Designing a minibinder against a Hymenobacter DUF4276 family protein

Our target is a DUF4276 family protein from Hymenobacter: MAAKPKVVRVGLLGESPNDTEAIKVLLQRQHTSRITCFPLLERLTGGTLDSAKVLRALPVACARQRPDVVIVIRDLDALASNQVQLRLRQTYFDRVNREVGGRALYLLHIYEFEALLAADIQSFNALYKSACKIPGDPTQLVDPKKVLQHATRKSPRGAYHENHSAAVCAYLNYEQVVKNCRYFREFDAAFAQRLA

Our starting binder has 84 residues: MSFLDFLFSSDGDDDEIDELIDELFDKLRDFAYMSNSLYDEADEEGNEEAVPFLKDLLDLIYYLFYEVWDYDEERKKKKKKKKK

Predicted complex (target, then binder):
């Protein structure tokens, strides 16, 4: 009898559908039929994840949708040297983890999500026909969204916009992102442990 | 019910209505925790009668939570319009 793969149910929690769809695309490509990703909350509409209403919704959503892992997606909106902001984000993640029964796995983008896209700048440039250069570690970029928007301003595909995020993630090389982006490499290792 | 009648009849007590809505969210969250625990217990025991009932109950709690959410969102939109 062939080995029976267990499908891991992955709930995604982010501020907007762009956040969750981008990460869904990236993880689903890498792990294929080993996981199934879904947004944990239906009514998230660009508001803050900090609201009491959102936190109260988490146990209700988990009881109905029964995720095995909940990936909590958030931007730091600062460089990693900002210890105050790091502690605030950690406090938030700890609160969410309690509400989802200890099933949370943190994905904290440093500076913001676009650092992830910059981690495979070669694929990004091929997609937009641009020539952006990322000096070393993409997590050192302040405002990487504006960096990518500027680098693509003359692209025949149009300048990068945040609603392109899922389409860009469909094009990225997963191994390059893991190689070049430390926070994502750490996330990937932790996620692999949850899949074991 | 008398709480619902109070809410609809008391236009000037927006802060009290906000507090009651927050309490309702807390109660629904707690009910979801309790019902999920009962569902897990019934499922583990193979209780063929209780499992479908508890699954239906979890669905109802989910939909009720979002009915309250939608009500709260519409009420807050009306407050913004009145303040011009």
């Amino acid at each position: 009898m062939a080995a029976k793969p267990k499908v891991v149910r992955v709930g995604l929690l982010g501020e907007s559908p762009n956040d969750t769809e981008a990460i869904k695309v990236l993880l689903q490509r890498q792990h294929t039929s080993r996981i199934t990703c879904f947004p944990l909350l239906e009514r998230l509409t660009g508001g803050t994840l900090d609201s009491a209403k959102v936190l109260r919704a988490l146990p209700v959503a988990c009881a109905r949708q029964r995720p095995d892992v909940v990936i909590v997606i958030r931007d730091l909106d600062a460089l990693a040297s900002n210890q105050v902001q790091l502690r605030l984000r950690q406090t938030y993640f700890d609160r969410v983890n309690r509400e989802v029964g200890g099933r949370a796995l943190y994905l904290l983008h440093i500076y913001e999500f676009e650092a992830l896209l910059a981690a495979d700048i070669q694929s990004f440039n091929a997609l937009y026909k641009s020539a952006c250069k990322i000096p070393g570690d993409p997590t050192q970029l302040v405002d990487p969204k504006k960096v990518l928007q500027h680098a693509t301003r003359k692209s025949p595909r149009g300048a990068y916009h945040e609603n392109h995020s899922a389409a860009v993630c469909a094009y990225l090389n997963y191994e390059q992102v893991v190689k070049n982006c430390r926070y994502f490499r750490e996330f990937d290792a932790a996620f692999a442990q949850r899949l074991a | 019910m008398s709480f619902l009648d109070f809410l609809f009849s008391s236009d000037g007590d927006d802060d009290e209505i906000d507090e009651l809505i927050d309490e309702l969210f807390d109660k629904l969250r707690d009910f979801a925790y309790m019902s999920n625990s009962l569902y897990d217990e019934a499922d583990e025991e193979g209780n063929e009668e209780a499992v479908p009932f508890l699954k239906d109950l979890l669905d109802l709690i989910y939909y009720l939570f979002y009915e309250v959410w939608d009500y709260d969102e519409e009420r807050k939109k009306k407050k913004k319009k009145k303040k011009k």

The target site is largely helical, with Ala57, Pro59, Val60 and Ala63 forming a nonpolar patch among positively charged Arg43, Lys53, Arg56, Arg64 and Arg66. The binder meets it with its second and third helices. All structures and outcomes here are computed rather than measured. Each round makes replacements in the best binder so far, the parent sequence.

Does p.Trp69Phe improve on the parent sequence? No, predicted binding declines sharply. Trp69, in the third helix, rests against target Arg43, Lys53 and Val54. With phenylalanine no reliable pose emerges, suggesting that this parent depends on the larger ring.

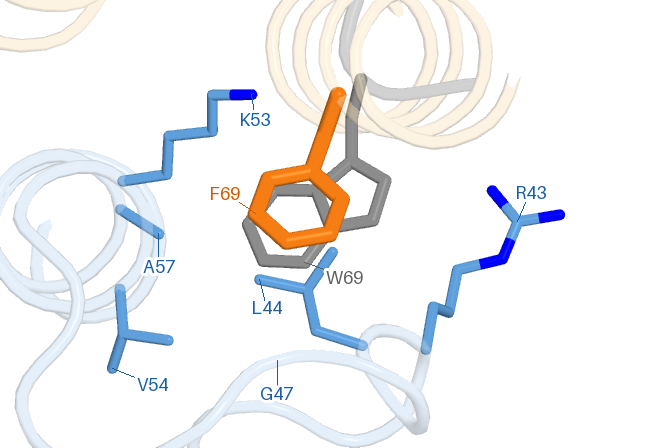
Here p.Trp69Phe is shown with the old side chain gray, the new one orange, and target residues including Arg43, Lys53 and Val54 blue. The close-ups each come from a single predicted structure, whose polar contacts are dashed; some don't hold up in repeat predictions, and the text doesn't count them.

Does p.Trp69Glu gain or lose affinity? It is predicted to lose. Glutamate keeps touching target Lys53 and forms a salt bridge to Arg56, but gives up the other packing, while binder Asp26 loses its own bridge to that arginine. Matching charge apparently cannot make up for the ring.

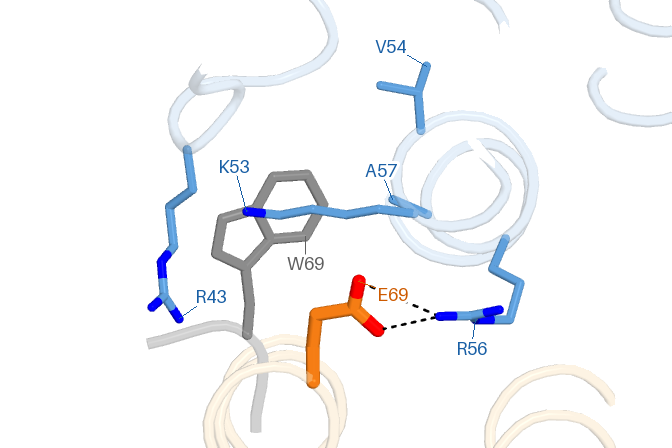
The replacement p.Trp69Glu appears beside target Lys53 and Arg56.

Is binding impaired by p.Trp69Tyr? Yes, it is predicted to be. Tyrosine reaches target Lys53 but misses Arg43 and Val54, so being aromatic seems insufficient here.

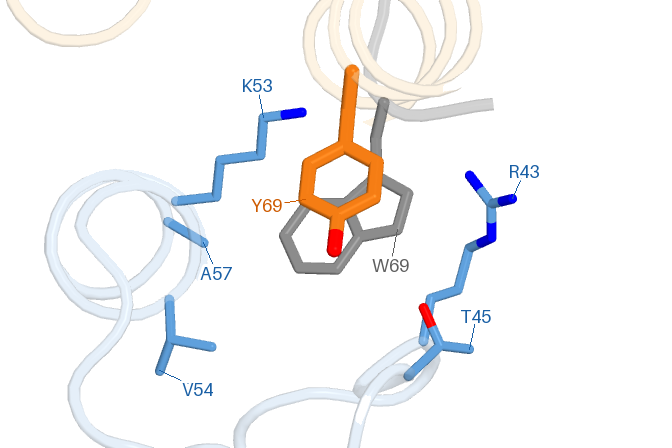
Target Arg43, Lys53 and Val54 are drawn around p.Trp69Tyr.

Does p.Phe25Ala/p.Asp40Tyr/p.Asp59Tyr/p.Phe65Gln enhance binding? No, modelled binding falls steeply, and the binder's placement becomes uncertain. The parent's phenylalanines together cover target Lys53, Arg56, Ala57 and Val60, while its aspartates pair with target Arg66 and Arg64. Lost packing, lost charge or both could be responsible.

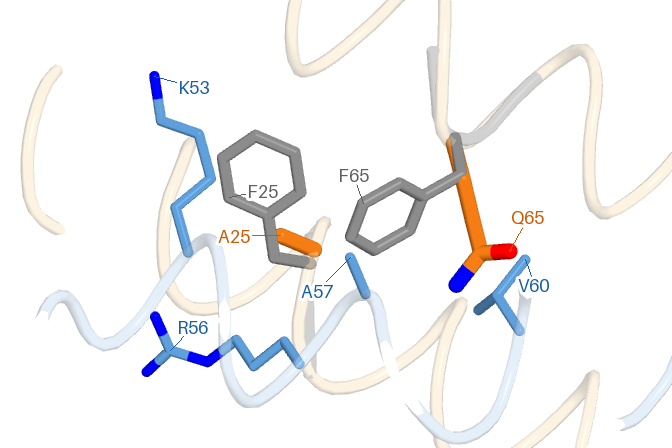
Laid onto the parent's pose, p.Phe65Gln and p.Phe25Ala appear with target Lys53, Arg56 and Val60.

Should we expect p.Asp26Ser/p.Asn36Ser/p.Leu38Gln/p.Trp69Phe to boost binding? No, expect a decline. Ser26 loses the bridge to target Arg56, Ser36 trades a hydrogen bond to target Arg66 for one to the backbone of Ala63, and Phe69 touches only target Lys53. Binder position 38 makes no lasting contact either way. The contacts do not explain why this fares less badly than p.Trp69Phe alone.

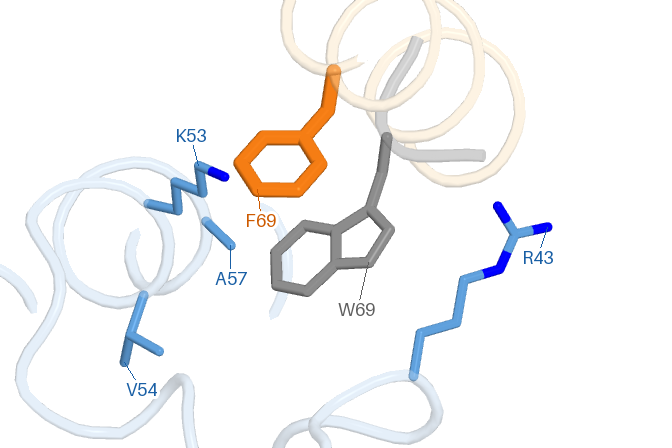
This view shows p.Trp69Phe with target Arg43, Lys53 and Val54.

Does p.Arg29Glu/p.Tyr63Gln/p.Phe65Val/p.Glu73Trp improve on the parent sequence? No, predicted binding is far worse, with no dependable pose. Glu29 removes a positive charge near target Arg56, but the other replacements shrink the side chain over target Val60 and alter partners of target Arg64 and Lys53. We cannot separate their effects.

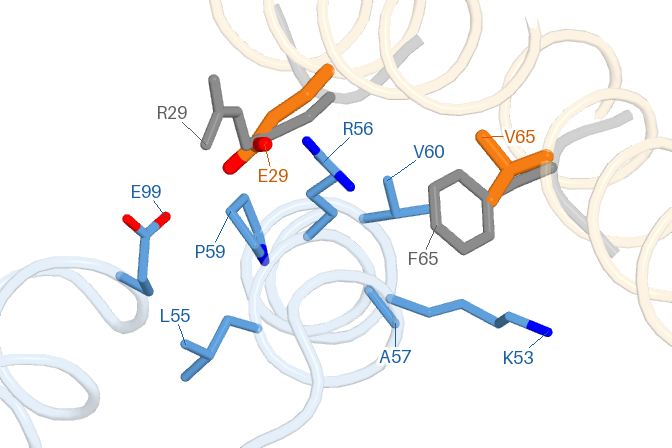
Overlaid on the parent's pose, p.Arg29Glu and p.Phe65Val appear with target Arg56, Pro59 and Val60.

Does p.Tyr62Phe/p.Phe65Met/p.Asp72Asn/p.Lys76Glu gain or lose affinity? It loses heavily in the prediction, and no clear arrangement emerges. In the parent, Tyr62 hydrogen-bonds to target Glu42, Phe65 covers the nonpolar patch, and Asp72 pairs with target Lys53. Disturbing these plausibly outweighs any relief of repulsion between binder Lys76 and target Lys53.

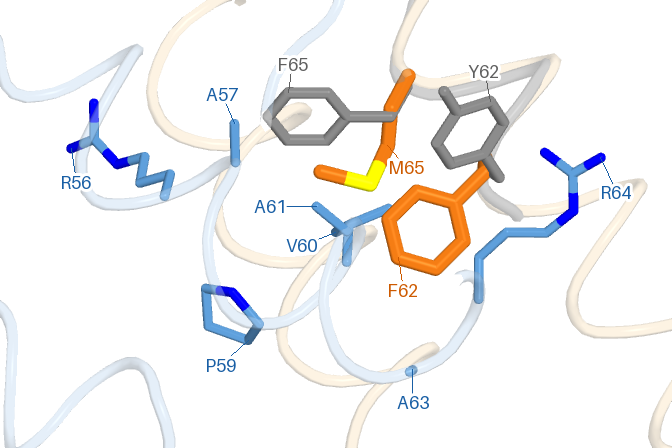
Placed on the parent's pose, p.Tyr62Phe and p.Phe65Met appear with target Ala57, Val60 and Arg64.

Is binding impaired by p.Asp26Glu/p.Arg29Gly/p.Asp40Glu/p.Leu58Tyr? Yes, severely in the model, which leaves the pose unresolved. The acids that paired with target Arg56 and Arg66 grow longer, and a bulky ring replaces a leucine that only grazed target Ala63. Glycine may also loosen the second helix, though no single cause is isolated.

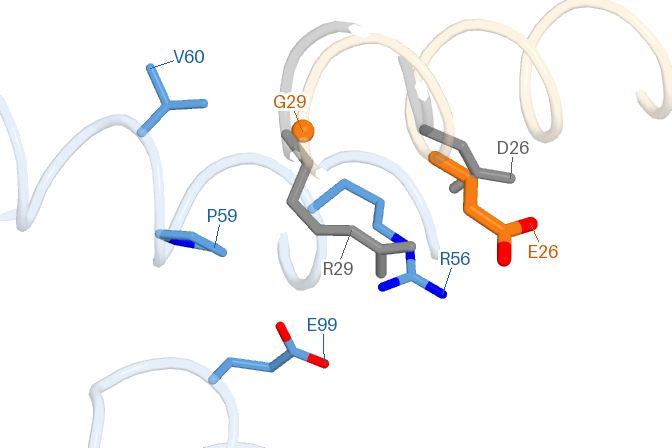
The replacements p.Arg29Gly and p.Asp26Glu are shown with target Arg56 and Pro59.

Does p.Arg29Ser enhance binding? Yes, it enhances predicted binding. Arg29, in the second helix, lies against target Pro59 and Arg56, putting like charges together. Serine still touches that arginine and hydrogen-bonds to its backbone, so relieved repulsion and the new bond probably both help. Elsewhere, binder Asp40 gains a bridge to target Arg103, binder Tyr33 loses its bond to target Glu99, and binder Trp69 leaves target Arg43 and Val54. This becomes the parent sequence.

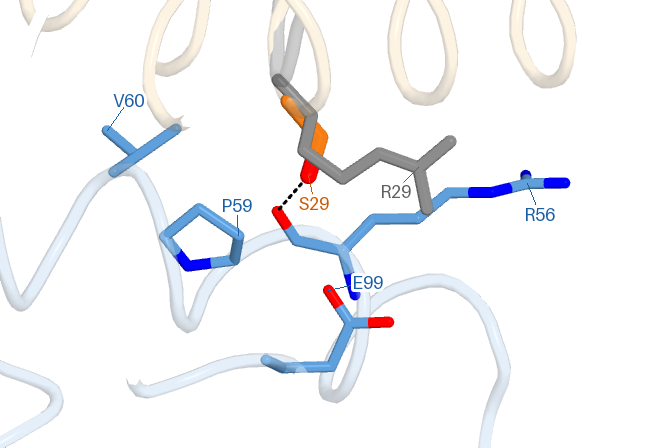
Target Arg56, Pro59 and Val60 are drawn around p.Arg29Ser.

Should we expect p.Phe25Met/p.Asp26Ala/p.Ala32Ser/p.Glu73Asp to boost binding? Yes, a boost is predicted. Met25 keeps contact with target Lys53 but not Arg56, and Ala26 touches target Arg56 without the former salt bridge. Ser32 stays against target Val60, and Asp73 preserves the bridge to target Lys53. Binder Lys76 no longer sits close to that lysine, which may ease repulsion, but no replacement earns individual credit. All four are carried forward.

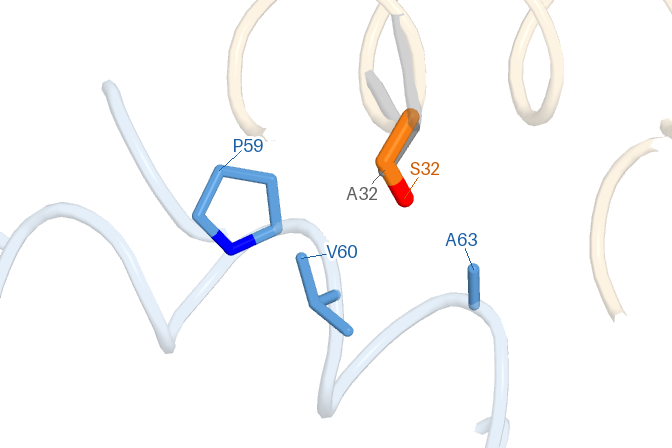
The replacement p.Ala32Ser appears with target Pro59, Val60 and Ala63.

Does p.Trp69Phe improve on this new parent sequence? No, predicted binding is on a par. Tryptophan now lies against target Thr45 and Lys53, whereas phenylalanine meets Arg43 and Lys53, adding a backbone hydrogen bond to the latter. A once costly replacement is tolerated, so its effect appears to depend on the surrounding sequence. The parent keeps Trp69.

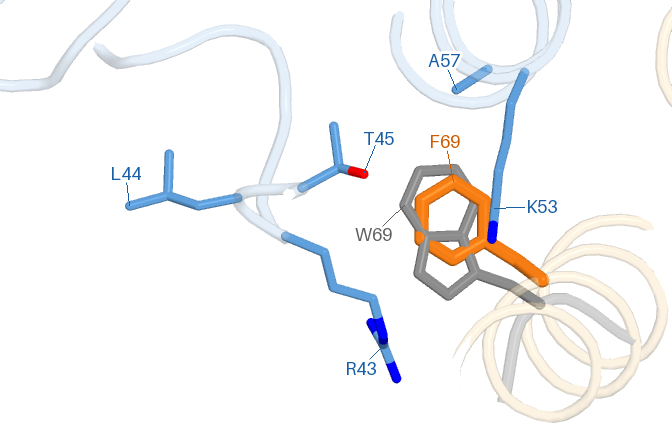
Here p.Trp69Phe is drawn with target Arg43, Thr45 and Lys53.

Does p.Tyr39Glu/p.Tyr62Asp/p.Tyr66Asp/p.Asp72Thr gain or lose affinity? It loses greatly in the computation, with no trustworthy pose. The parent's tyrosines lie along target Arg66, Arg64 and Arg43, and its Asp72 pairs with target Lys53. Acids might seem natural partners for arginines, but they offer much less packing surface than rings, which may contribute here.

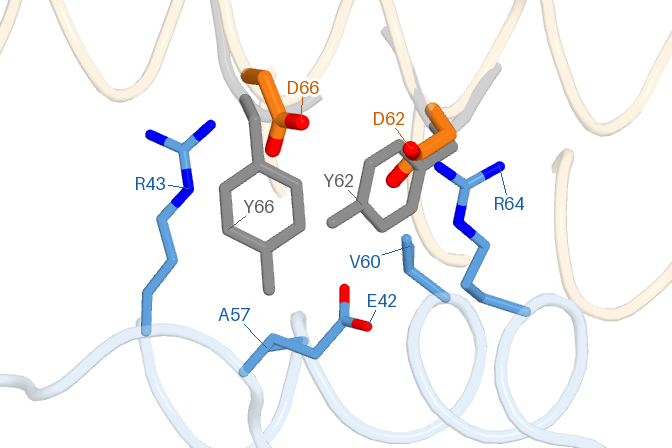
Set onto the parent's pose, p.Tyr62Asp and p.Tyr66Asp appear with target Glu42, Arg43 and Arg64.

Is binding impaired by p.Asp22Glu? No, it is predicted to be preserved. Asp22, in the second helix, bridges to target Arg56, while the longer glutamate finds no steady partner. That bridge seems dispensable, but without a gain the parent sequence stands.

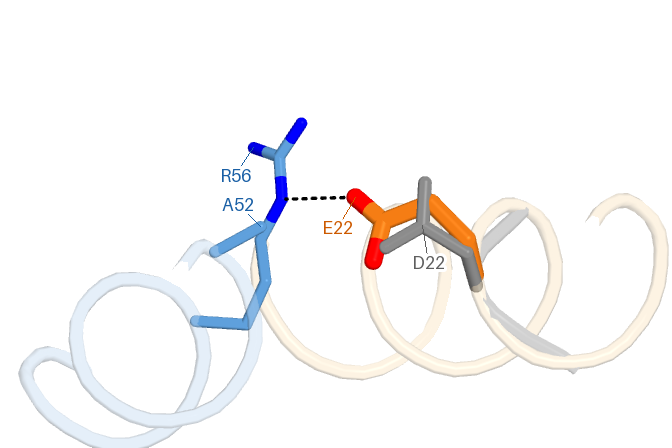
Target Ala52 and Arg56 are shown beside p.Asp22Glu.

Does p.Asp70Ser enhance binding? No, it reduces predicted binding. Asp70, in the third helix, pairs with target Arg43, whereas neutral serine makes no lasting contact. Binder Lys76 also returns to the vicinity of target Lys53. This salt bridge appears to matter more than the previous one.

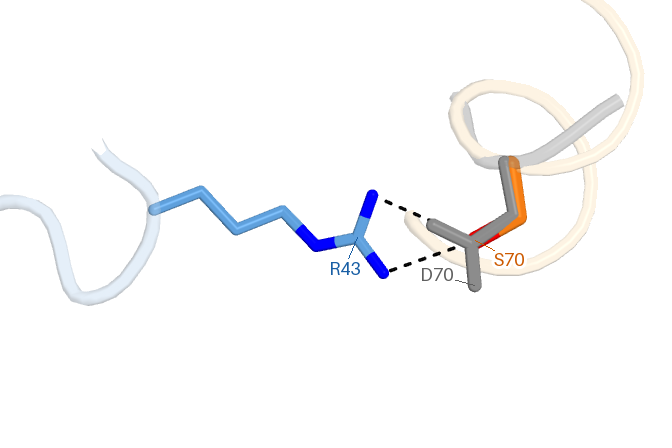
The replacement p.Asp70Ser appears with target Arg43.

Should we expect p.Leu58Lys/p.Phe65His/p.Asp70Gln/p.Asp72Thr to boost binding? No, expect a steep decline, with the placement left uncertain. The acids serving target Arg43 and Lys53 disappear, a more polar ring replaces the one over target Val60, and lysine adds positive charge near an already positive site. Any of these could contribute.

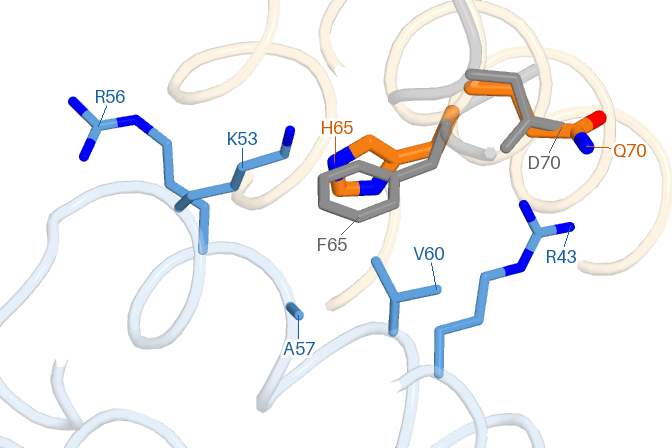
Superposed on the parent's pose, p.Phe65His and p.Asp70Gln appear with target Arg43, Arg56 and Val60.

Does p.Asn36Ala improve on the parent sequence? No, predicted binding declines. Alanine, in the second helix, still touches target Ala63 but cannot supply asparagine's hydrogen bond to Arg66. Binder Tyr33 and Asp40 also lose target Pro59 and Arg103 respectively, suggesting that the bond steadies this stretch of helix against the target.

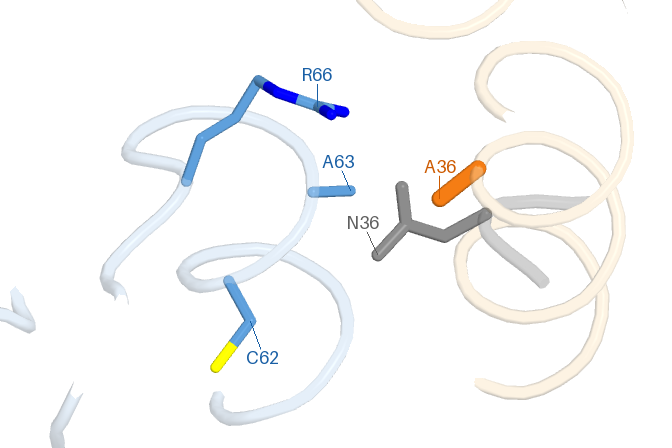
Target Cys62, Ala63 and Arg66 are drawn around p.Asn36Ala.

Does p.Tyr66Val gain or lose affinity? Neither, according to the prediction. Valine, in the third helix, rests against target Arg43 as tyrosine does. Binder Phe65 and Trp69 gain contact with target Leu44, and binder Tyr63 bonds to target Arg64, perhaps offsetting lost polar links to target Glu42 and Lys53. The parent keeps Tyr66.

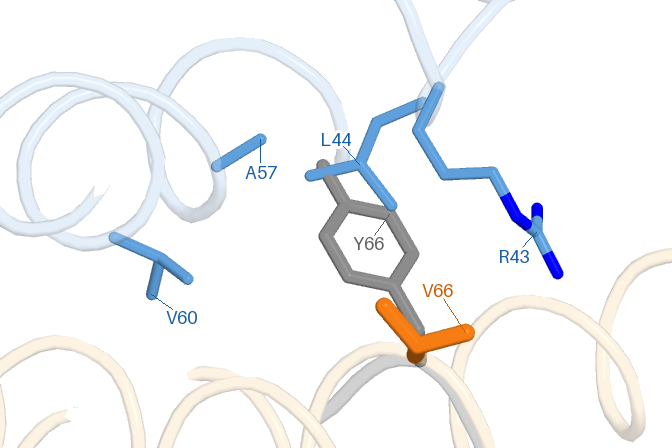
The replacement p.Tyr66Val appears with target Arg43 and Leu44.

The best design overall carries p.Phe25Met/p.Asp26Ala/p.Arg29Ser/p.Ala32Ser/p.Glu73Asp. It has a confidently modelled interface and is predicted to bind far better than the starting binder.

Its sequence is: MSFLDFLFSSDGDDDEIDELIDELMAKLSDFSYMSNSLYDEADEEGNEEAVPFLKDLLDLIYYLFYEVWDYDDERKKKKKKKKK

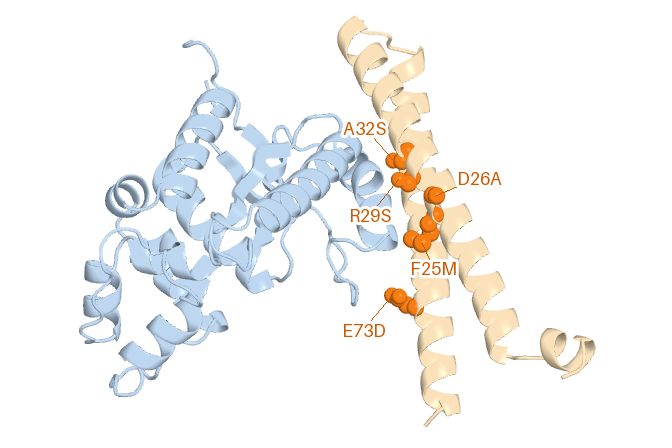
The whole final complex shows the target pale blue, the binder pale orange, and side chains that differ from the start as orange spheres.

What, then, does this target want? The predictions favor aromatic packing at the center, with binder Phe65 over target Arg56, Ala57 and Val60, and binder Tyr62 against target Val60 and Arg64. Every variant altering either fares far worse, although always alongside other replacements. Around that center they favor Asn36 hydrogen-bonding to target Arg66 and Asp70 pairing with target Arg43, each supported by a single replacement. The best model also keeps acids at binder positions 40, 59, 72 and 73 opposite the target's positive charges.

At binder position 29, the predictions prefer a small, neutral, hydrogen-bonding serine to arginine. Tryptophan is the safest choice at 69, with phenylalanine matching it only in the improved sequence, while 22 accepts glutamate and 66 accepts valine. They argue against placing positive charge beside target Arg56, stripping away several packing and charged contacts together, and trading interface rings for acids merely because the target is positive.